The target is an anti-sigma factor antagonist from Pseudomonadota.

Target sequence: MELRTEESGEVLTLSPRGRIDHTNCDQFLAAIQPHVDRCGGAGVQLVFDLSELEYISSAGLRCFLMAAKQVKPRGGTVAVAAMNPIVHEIFEISRFHLVFPIFATVSEALEQLSRQAPTQGRS

Starting minibinder: EDLLEALIAALESGSPEWKKLFKELMKSIKEEFKKRSKSSGNGKYKRIYAIAVNFVYLIVSEFPSNN

The predicted pose of the binder on its target:
Amino acid sequence: MELRTEESGEVLTLSPRGRIDHTNCDQFLAAIQPHVDRCGGAGVQLVFDLSELEYISSAGLRCFLMAAKQVKPRGGTVAVAAMNPIVHEIFEISRFHLVFPIFATVSEALEQLSRQAPTQGRS
Amino acid sequence: EDLLEALIAALESGSPEWKKLFKELMKSIKEEFKKRSKSSGNGKYKRIYAIAVNFVYLIVSEFPSNN
């Protein structure tokens, strides 16, 4: 499991690759934690780009929930984008889609979250 | 209202309402599984259902006062 990060204006995109399961979920949570700490309020919004995520287990779902629990009270948003059909079904059956805004593409998520950001003028 | 977030709030507060919310969430998961199994007709949903059920049990186990 690899994690790539990209910042675009007020949105931080986290792109895990491979599988998130019991064997690596602690490493995944530790890797995202510094980014989660930056999100909320008038700060950075968070998007998970799941286009390269092949599988997620119950332990992986917990990691995403932990991120949302930290960001939402601070007024931030944790969005999920570009899930493959298997991961999307896991989210929907787990009722996880009710916790996160879900977008078909990262571009849609970035557009929506950038519109919500109140403070970052470009010029 | 989101049953998962309501369940977590009840677990955090130690409210006995978590038992009712747990049952409601499990029912919602089972109903969604049944809908998808009917339309798809393959076995992948059994594994996904197991993931969803196990996830709810993991959440409950995180709150010792309810274990």

All structures and binding outcomes here are computational estimates, and none has been measured.

## Mutant 1: R36K+Y57D

What does R36K+Y57D do to binding? The binder's R36 forms a salt bridge with target E92 and rests against I93. Binder Y57 makes no consistent contact.

Result: Predicted binding is about the same, so the starting design remains the incumbent. K36 keeps the arginine's partners and adds a salt bridge to target E89, while D57 stays off the interface. Either positive side chain seems to suit this acidic patch.

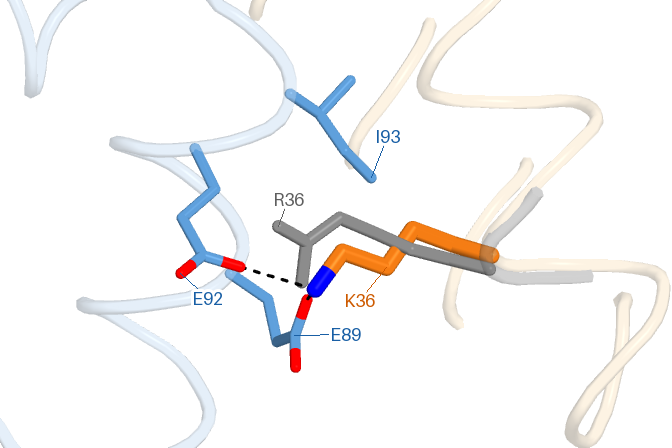
Binder substitution R36K beside target E89, E92 and I93, with the old side chain gray, the new one orange and target residues blue. Only one of the repeated predictions is pictured each time, with dashes for its possible hydrogen bonds; only those that persist from model to model count as bonds in the text.

## Mutant 2: I51M+E62I

Should I prioritize I51M+E62I? Binder I51, on helix 3, sits against target Y55, S57, S58 and I90. Binder E62 pairs with target R62.

Result: No, predicted binding falls sharply, and the mutant has no reliable docked position. Isoleucine cannot form the salt bridge, and flexible methionine may fit less snugly at 51. Either could be responsible.

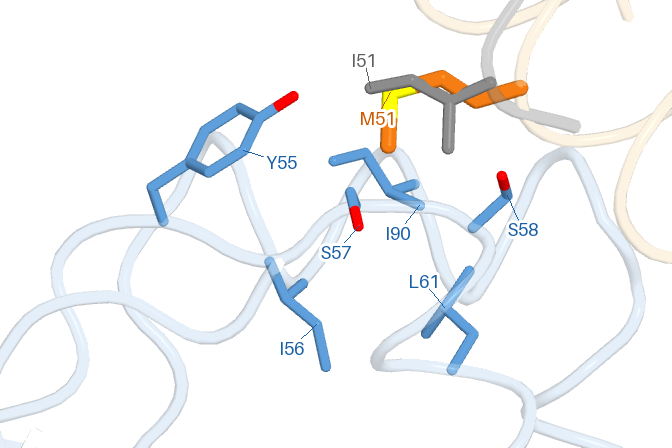
I51M with target residues Y55 through S58, L61 and I90.

## Mutant 3: L4D+Y49R

Would L4D+Y49R tighten or loosen the grip? Binder L4, on helix 1, lies against target F96 and V99, while binder Y49 only grazes target I93.

Result: Loosen it greatly, the prediction says. No dependable binding arrangement emerges. Putting aspartate against two hydrophobic residues is plausibly costly, though Y49R may contribute.

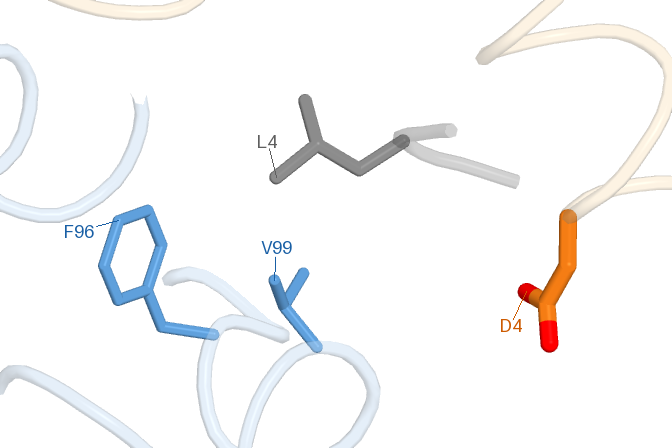
L4D, overlaid on the incumbent's pose, near target F96 and V99.

## Mutant 4: S28D+R36K

How does S28D+R36K affect binding? Both sites are on the binder's helix 2, where S28 hydrogen-bonds to target R95 and R36 pairs with target E92.

Result: Computed binding is essentially unchanged, and the incumbent stays. D28 forms a salt bridge with R95, and K36 again reaches both E89 and E92. Exposed charge pairs may gain little over their interactions with water.

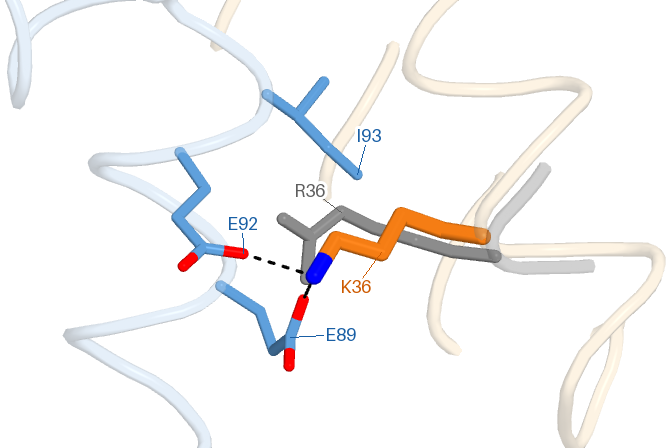
R36K alongside target E89, E92 and I93.

## Mutant 5: R36A+F55H

Is R36A+F55H worth prioritizing? Binder R36 supplies the bridge to target E92, and binder F55, on helix 3, touches target S58, L61, R62, L65 and F96.

Result: No, binding is expected to drop steeply. The model cannot place this mutant with confidence. It removes a charge pair and brings a polar ring to a largely nonpolar surface, and the two effects cannot be separated.

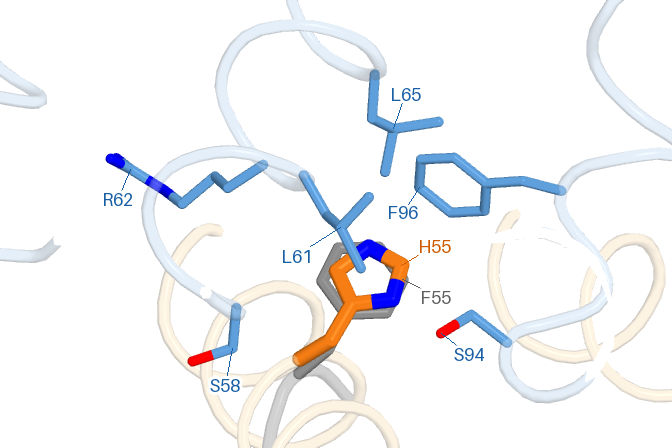
F55H among target S58, L61, R62, L65, S94 and F96.

## Mutant 6: I51L+F55V

Does I51L+F55V tighten or loosen the hold? Binder I51 and F55, a helical turn apart, together cover target residues including Y55, S58, L65 and I90.

Result: It loosens the predicted hold. L51 loses target Y55, and V55 loses target R62 and L65. Reduced packing, with nothing added to compensate, may explain the decline.

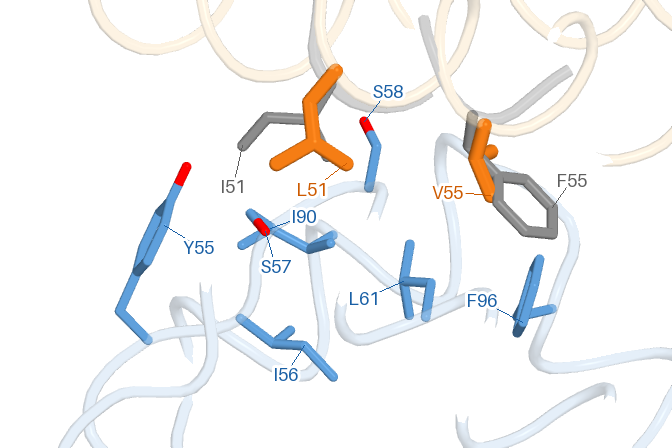
I51L and F55V facing target Y55 through S58, L61, I90 and F96.

## Mutant 7: I51V+F55W

What follows from I51V+F55W? Binder I51 reaches target Y55 and I90, while binder F55 lies against target L61, L65 and F96.

Result: Modelled binding becomes much weaker, with no trustworthy pose. Valine may leave a gap, or tryptophan may be too bulky for its site.

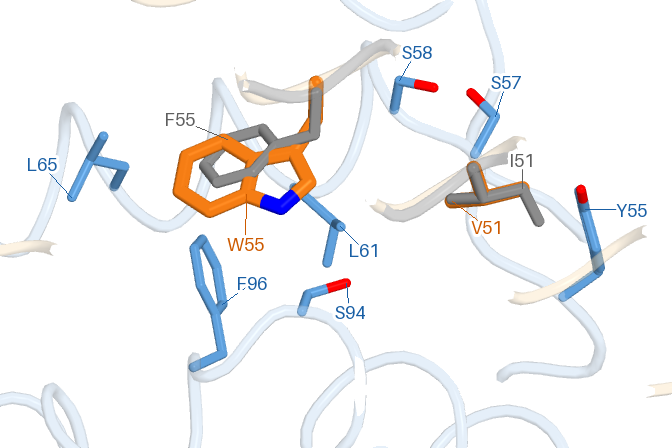
F55W and I51V with target Y55, S57, S58, L61, L65, S94 and F96.

## Mutant 8: R36K+F63Y

Should R36K+F63Y be a priority? Binder R36 contacts target E92 and I93. Binder F63, in the loop after helix 3, has no regular partner.

Result: Yes, predicted binding rises, and this mutant becomes the incumbent. K36 keeps the same partners, and Y63 hydrogen-bonds to target K69, which phenylalanine's side chain cannot do. That bond may help, although neither substitution is tested alone. Binder R47 also now sits near the like-charged target R19.

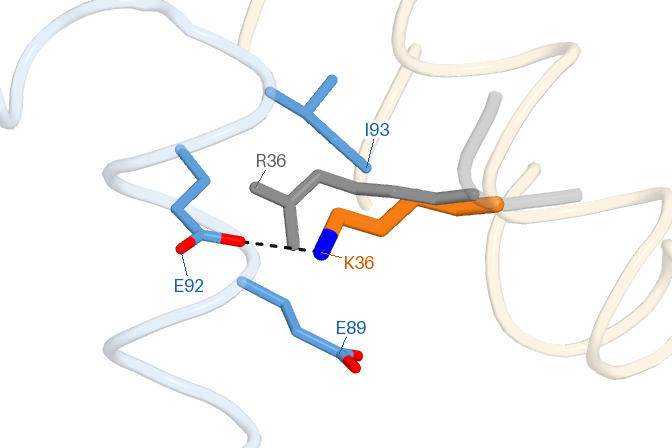
R36K next to target E89, E92 and I93.

## Mutant 9: R47W+F55A

Will R47W+F55A tighten or loosen the grip? Binder R47, on helix 3, is close to target R19. Binder F55 contacts target S58, L61, R62 and F96.

Result: Tighten it, by prediction, and both substitutions join the incumbent. W47 settles against target Y55, I86 and I90, trading a possible repulsion for hydrophobic packing. A55 retains only S58 and L61, but binder I59 now reaches target F96. The new packing may offset the lost ring, so this does not show that alanine alone beats phenylalanine.

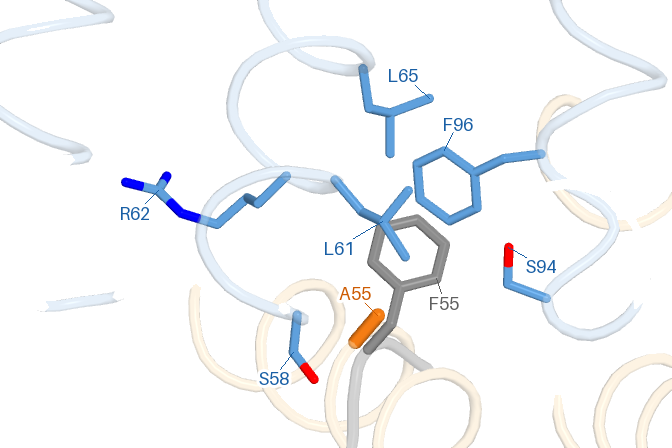
F55A amid target S58, L61, R62, L65, S94 and F96.

## Mutant 10: K36Y+L58V

What consequence does K36Y+L58V have? Binder K36 forms a salt bridge with target E92, and binder L58, on helix 3, leans on target S58.

Result: Predicted binding weakens. Y36 touches target E89 and I93 but offers E92 only a hydrogen bond. V58 merely brushes target R62, and both it and binder I51 stop packing against S58. The lost charge or the lost packing could account for this.

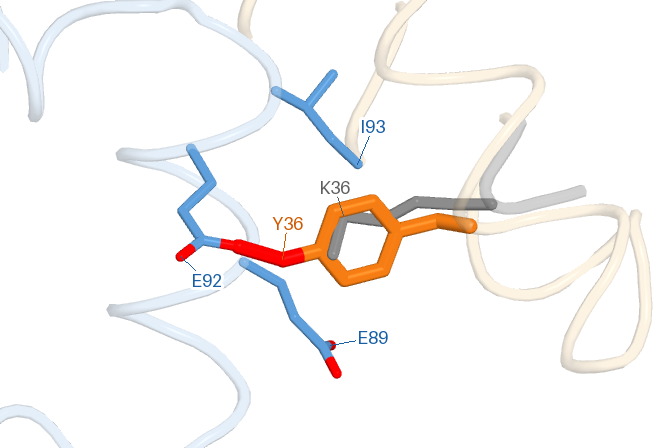
K36Y with target E89, E92 and I93.

## Mutant 11: E32Q+I59H

Should I favor making E32Q+I59H? Binder E32, on helix 2, pairs with target R95 and touches I93, while lying near the like-charged E92. Binder I59 rests on target L65 and F96.

Result: No, computed binding falls a long way, and the docking becomes uncertain. Glutamine gives up the salt bridge, and histidine probably suits that hydrophobic pair poorly.

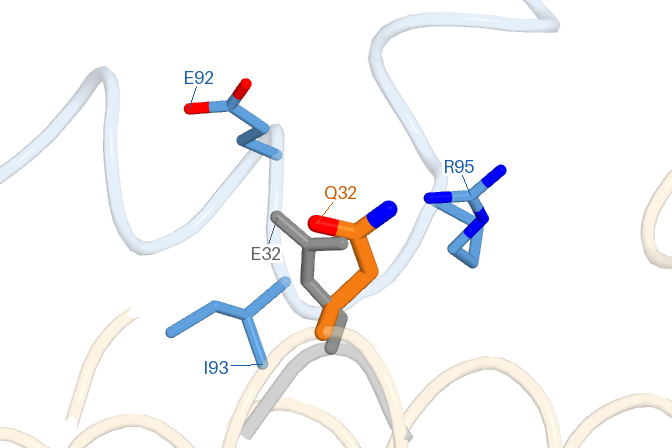
E32Q beside target E92, I93 and R95.

## Mutant 12: L25F+L58H

Would L25F+L58H firm up or relax the hold? Binder L25, on helix 2, lies against target R95, and binder L58 against target S58.

Result: The modelled hold becomes much looser. Both rings keep those partners, but binder E5 loses target V99 and binder N54 loses its hydrogen bond to S58. The rings may nudge the binder out of place, though the contacts hardly explain so large a drop.

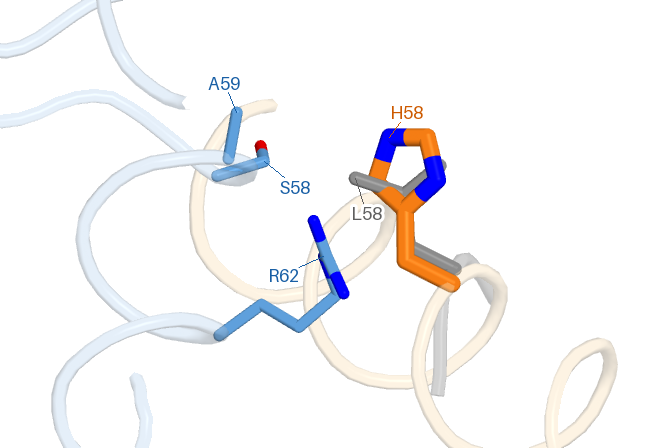
L58H near target S58, A59 and R62.

## Mutant 13: L4V+L58E

How does binding respond to L4V+L58E? Binder L4 contacts target F96 and V99, and binder L58 contacts target S58.

Result: Binding is predicted to strengthen, making this the new incumbent. V4 keeps its partners and adds target L65 and R95, while E58 hydrogen-bonds to S58. Binder D2 gains target V99 and binder A55 gains F96, although binder I51 and N54 lose their hydrogen bonds to S58. The smaller valine may let helix 1 sit closer, and glutamate suits a serine hydroxyl, but their shares are unknown.

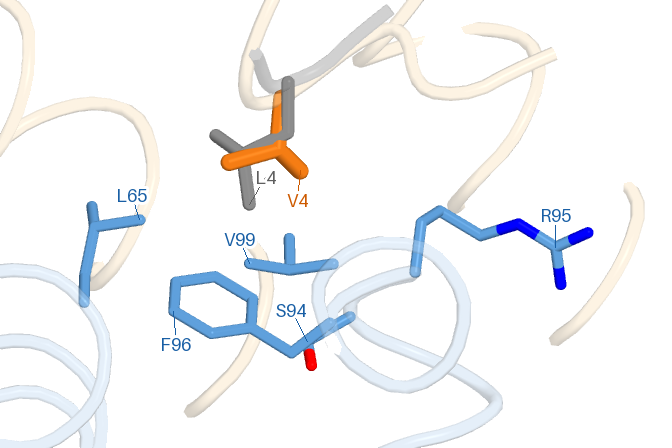
L4V with target L65, S94, R95, F96 and V99.

## Mutant 14: A9D+N54D

Does A9D+N54D deserve priority? Binder A9, on helix 1, has no lasting target contact, and binder N54 now only skims target S58.

Result: Not particularly, since predicted binding holds about level. The incumbent stays. Neither aspartate finds a new partner, and binder V4 loses target L65. Both sites seem peripheral enough to tolerate a charge.

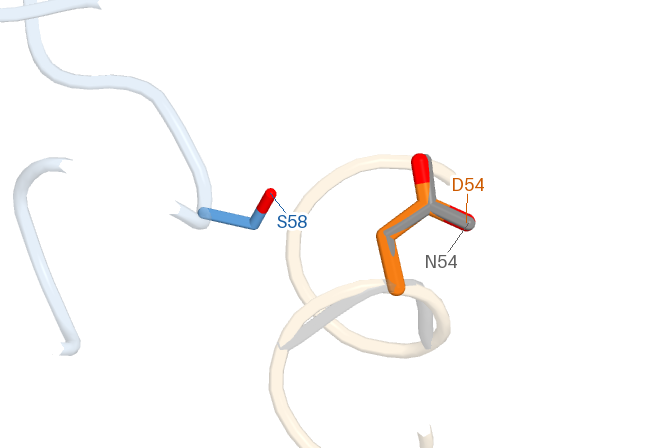
N54D beside target S58.

## Mutant 15: D2S+N54D

Would D2S+N54D tighten or loosen the grip? Binder D2, in the N-terminal loop, touches target L98 and V99. Binder N54 grazes target S58.

Result: Likely neither, by prediction, so the incumbent is kept. S2 retains L98 but loses V99, and D54 stays marginal. These edge contacts appear to matter little.

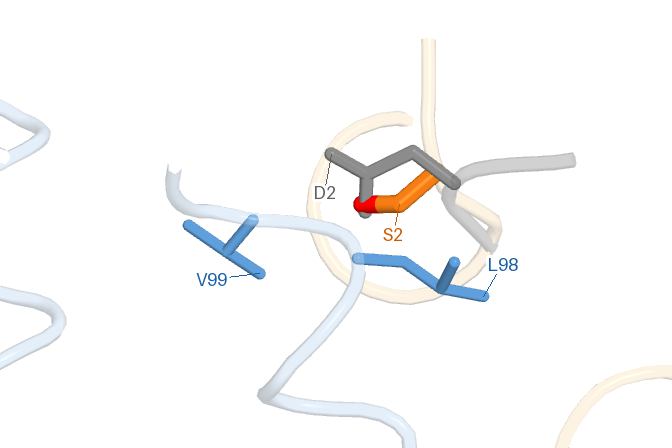
D2S near target L98 and V99.

## Mutant 16: E32Q+E58V

What effect does E32Q+E58V have? Binder E32 forms a salt bridge with target R95, and binder E58 hydrogen-bonds to target S58.

Result: Expected binding is far weaker. Q32 keeps a hydrogen bond to R95 without the charge pairing, and V58 leaves S58 for target R62. Binder I51 regains its backbone bond to S58, which apparently cannot make up for losing two acidic side chains.

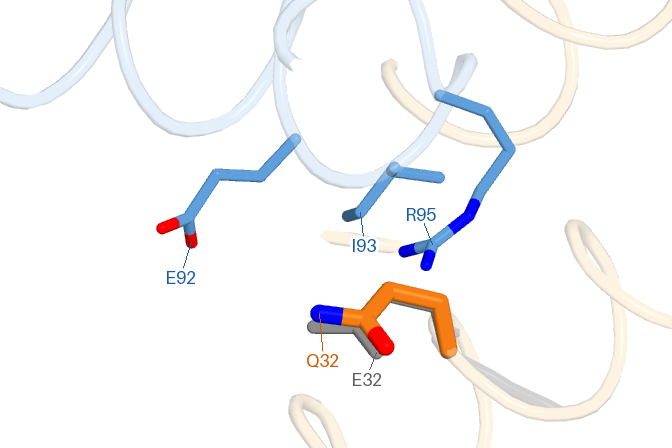
E32Q with target E92, I93 and R95.

## Mutant 17: E5P+Y49D

Should I move E5P+Y49D up the list? Binder E5, on helix 1, pairs with target K72 and touches V99. Binder Y49 makes slight contact with target I93.

Result: No, predicted binding drops heavily. The K72 bridge disappears, P5 only brushes target L98 and V99, and D49 remains marginal. Binder D2 loses L98 and V99, and binder V4 loses F96, despite small gains along helix 3. Proline may distort the start of helix 1, while Y49D could disturb the binder's own fold.

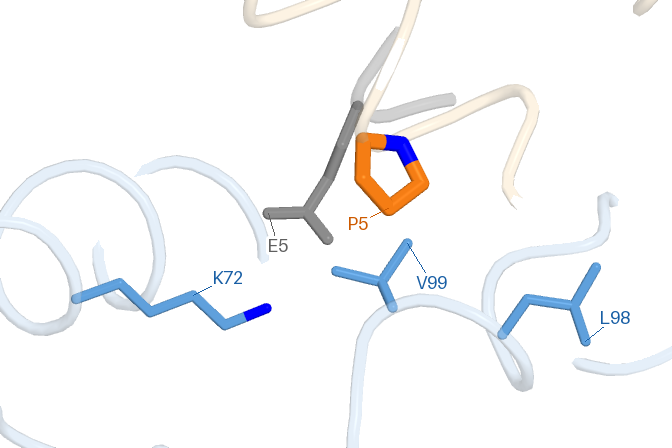
E5P alongside target K72, L98 and V99.

## Mutant 18: I48Y+I51L

Does I48Y+I51L strengthen or slacken the grip? Binder I48, on helix 3, contacts target E89, I90 and I93. Binder I51 contacts target Y55, S57, S58 and I90.

Result: The computed grip slackens greatly. Y48 adds target I86, and L51 exchanges target Y55 for L61. Meanwhile binder W47 loses I86 and I90, and binder A55 loses F96. The tyrosine may crowd out the tryptophan, although I51L could share the blame.

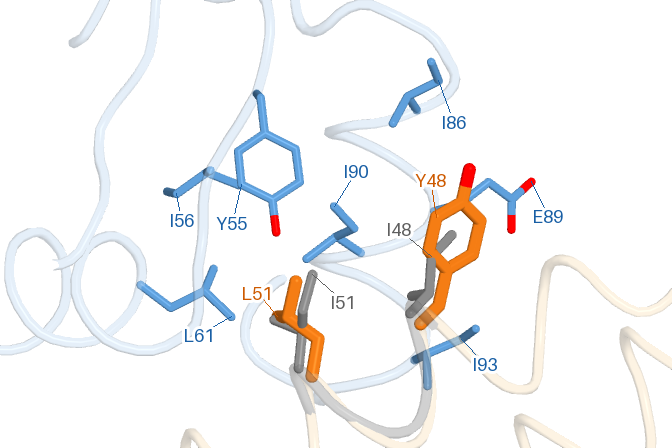
I51L and I48Y among target Y55, I56, L61, I86, E89, I90 and I93.

## What this target wants

The best design overall is mutant 13, which carries L4V+R36K+R47W+F55A+L58E+F63Y. It is predicted to bind far better than the start, with a confidently modelled interface.

Final sequence: EDLVEALIAALESGSPEWKKLFKELMKSIKEEFKKKSKSSGNGKYKWIYAIAVNAVYEIVSEYPSNN

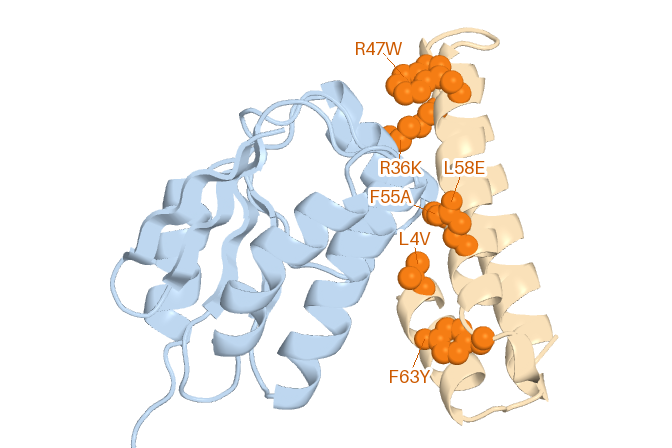
The whole final complex, with the target pale blue, the binder pale orange and side chains that differ from the start as orange spheres.

The predictions favor a hydrophobic center, although every substitution was tested in a pair, so preferences at single positions are inferences. Binder W47, I48 and I51 cover the target patch formed by Y55, I86, I90 and I93. Binder V4, A55 and I59 meet target F96, with V4 and I59 also reaching L65. A small residue at binder position 55 is accommodated when W47 is present.

Around that center, the predictions favor complementary polar groups. Binder E5, E12, E32 and E62 pair with target K72, K69, R95 and R62, respectively. A positive residue at binder position 36 meets target E89 and E92, while binder E58 and Y63 hydrogen-bond to target S58 and K69. Binder positions 2, 9, 54 and 57 look tolerant.

The predictions argue against polar or charged residues at binder positions 4, 55 and 59, proline in helix 1, extra bulk at 48, and valine or histidine at 58. They also favor keeping isoleucine at 51 and the charges at 5, 32, 36 and 62, since every mutant that gives one of these up fares worse.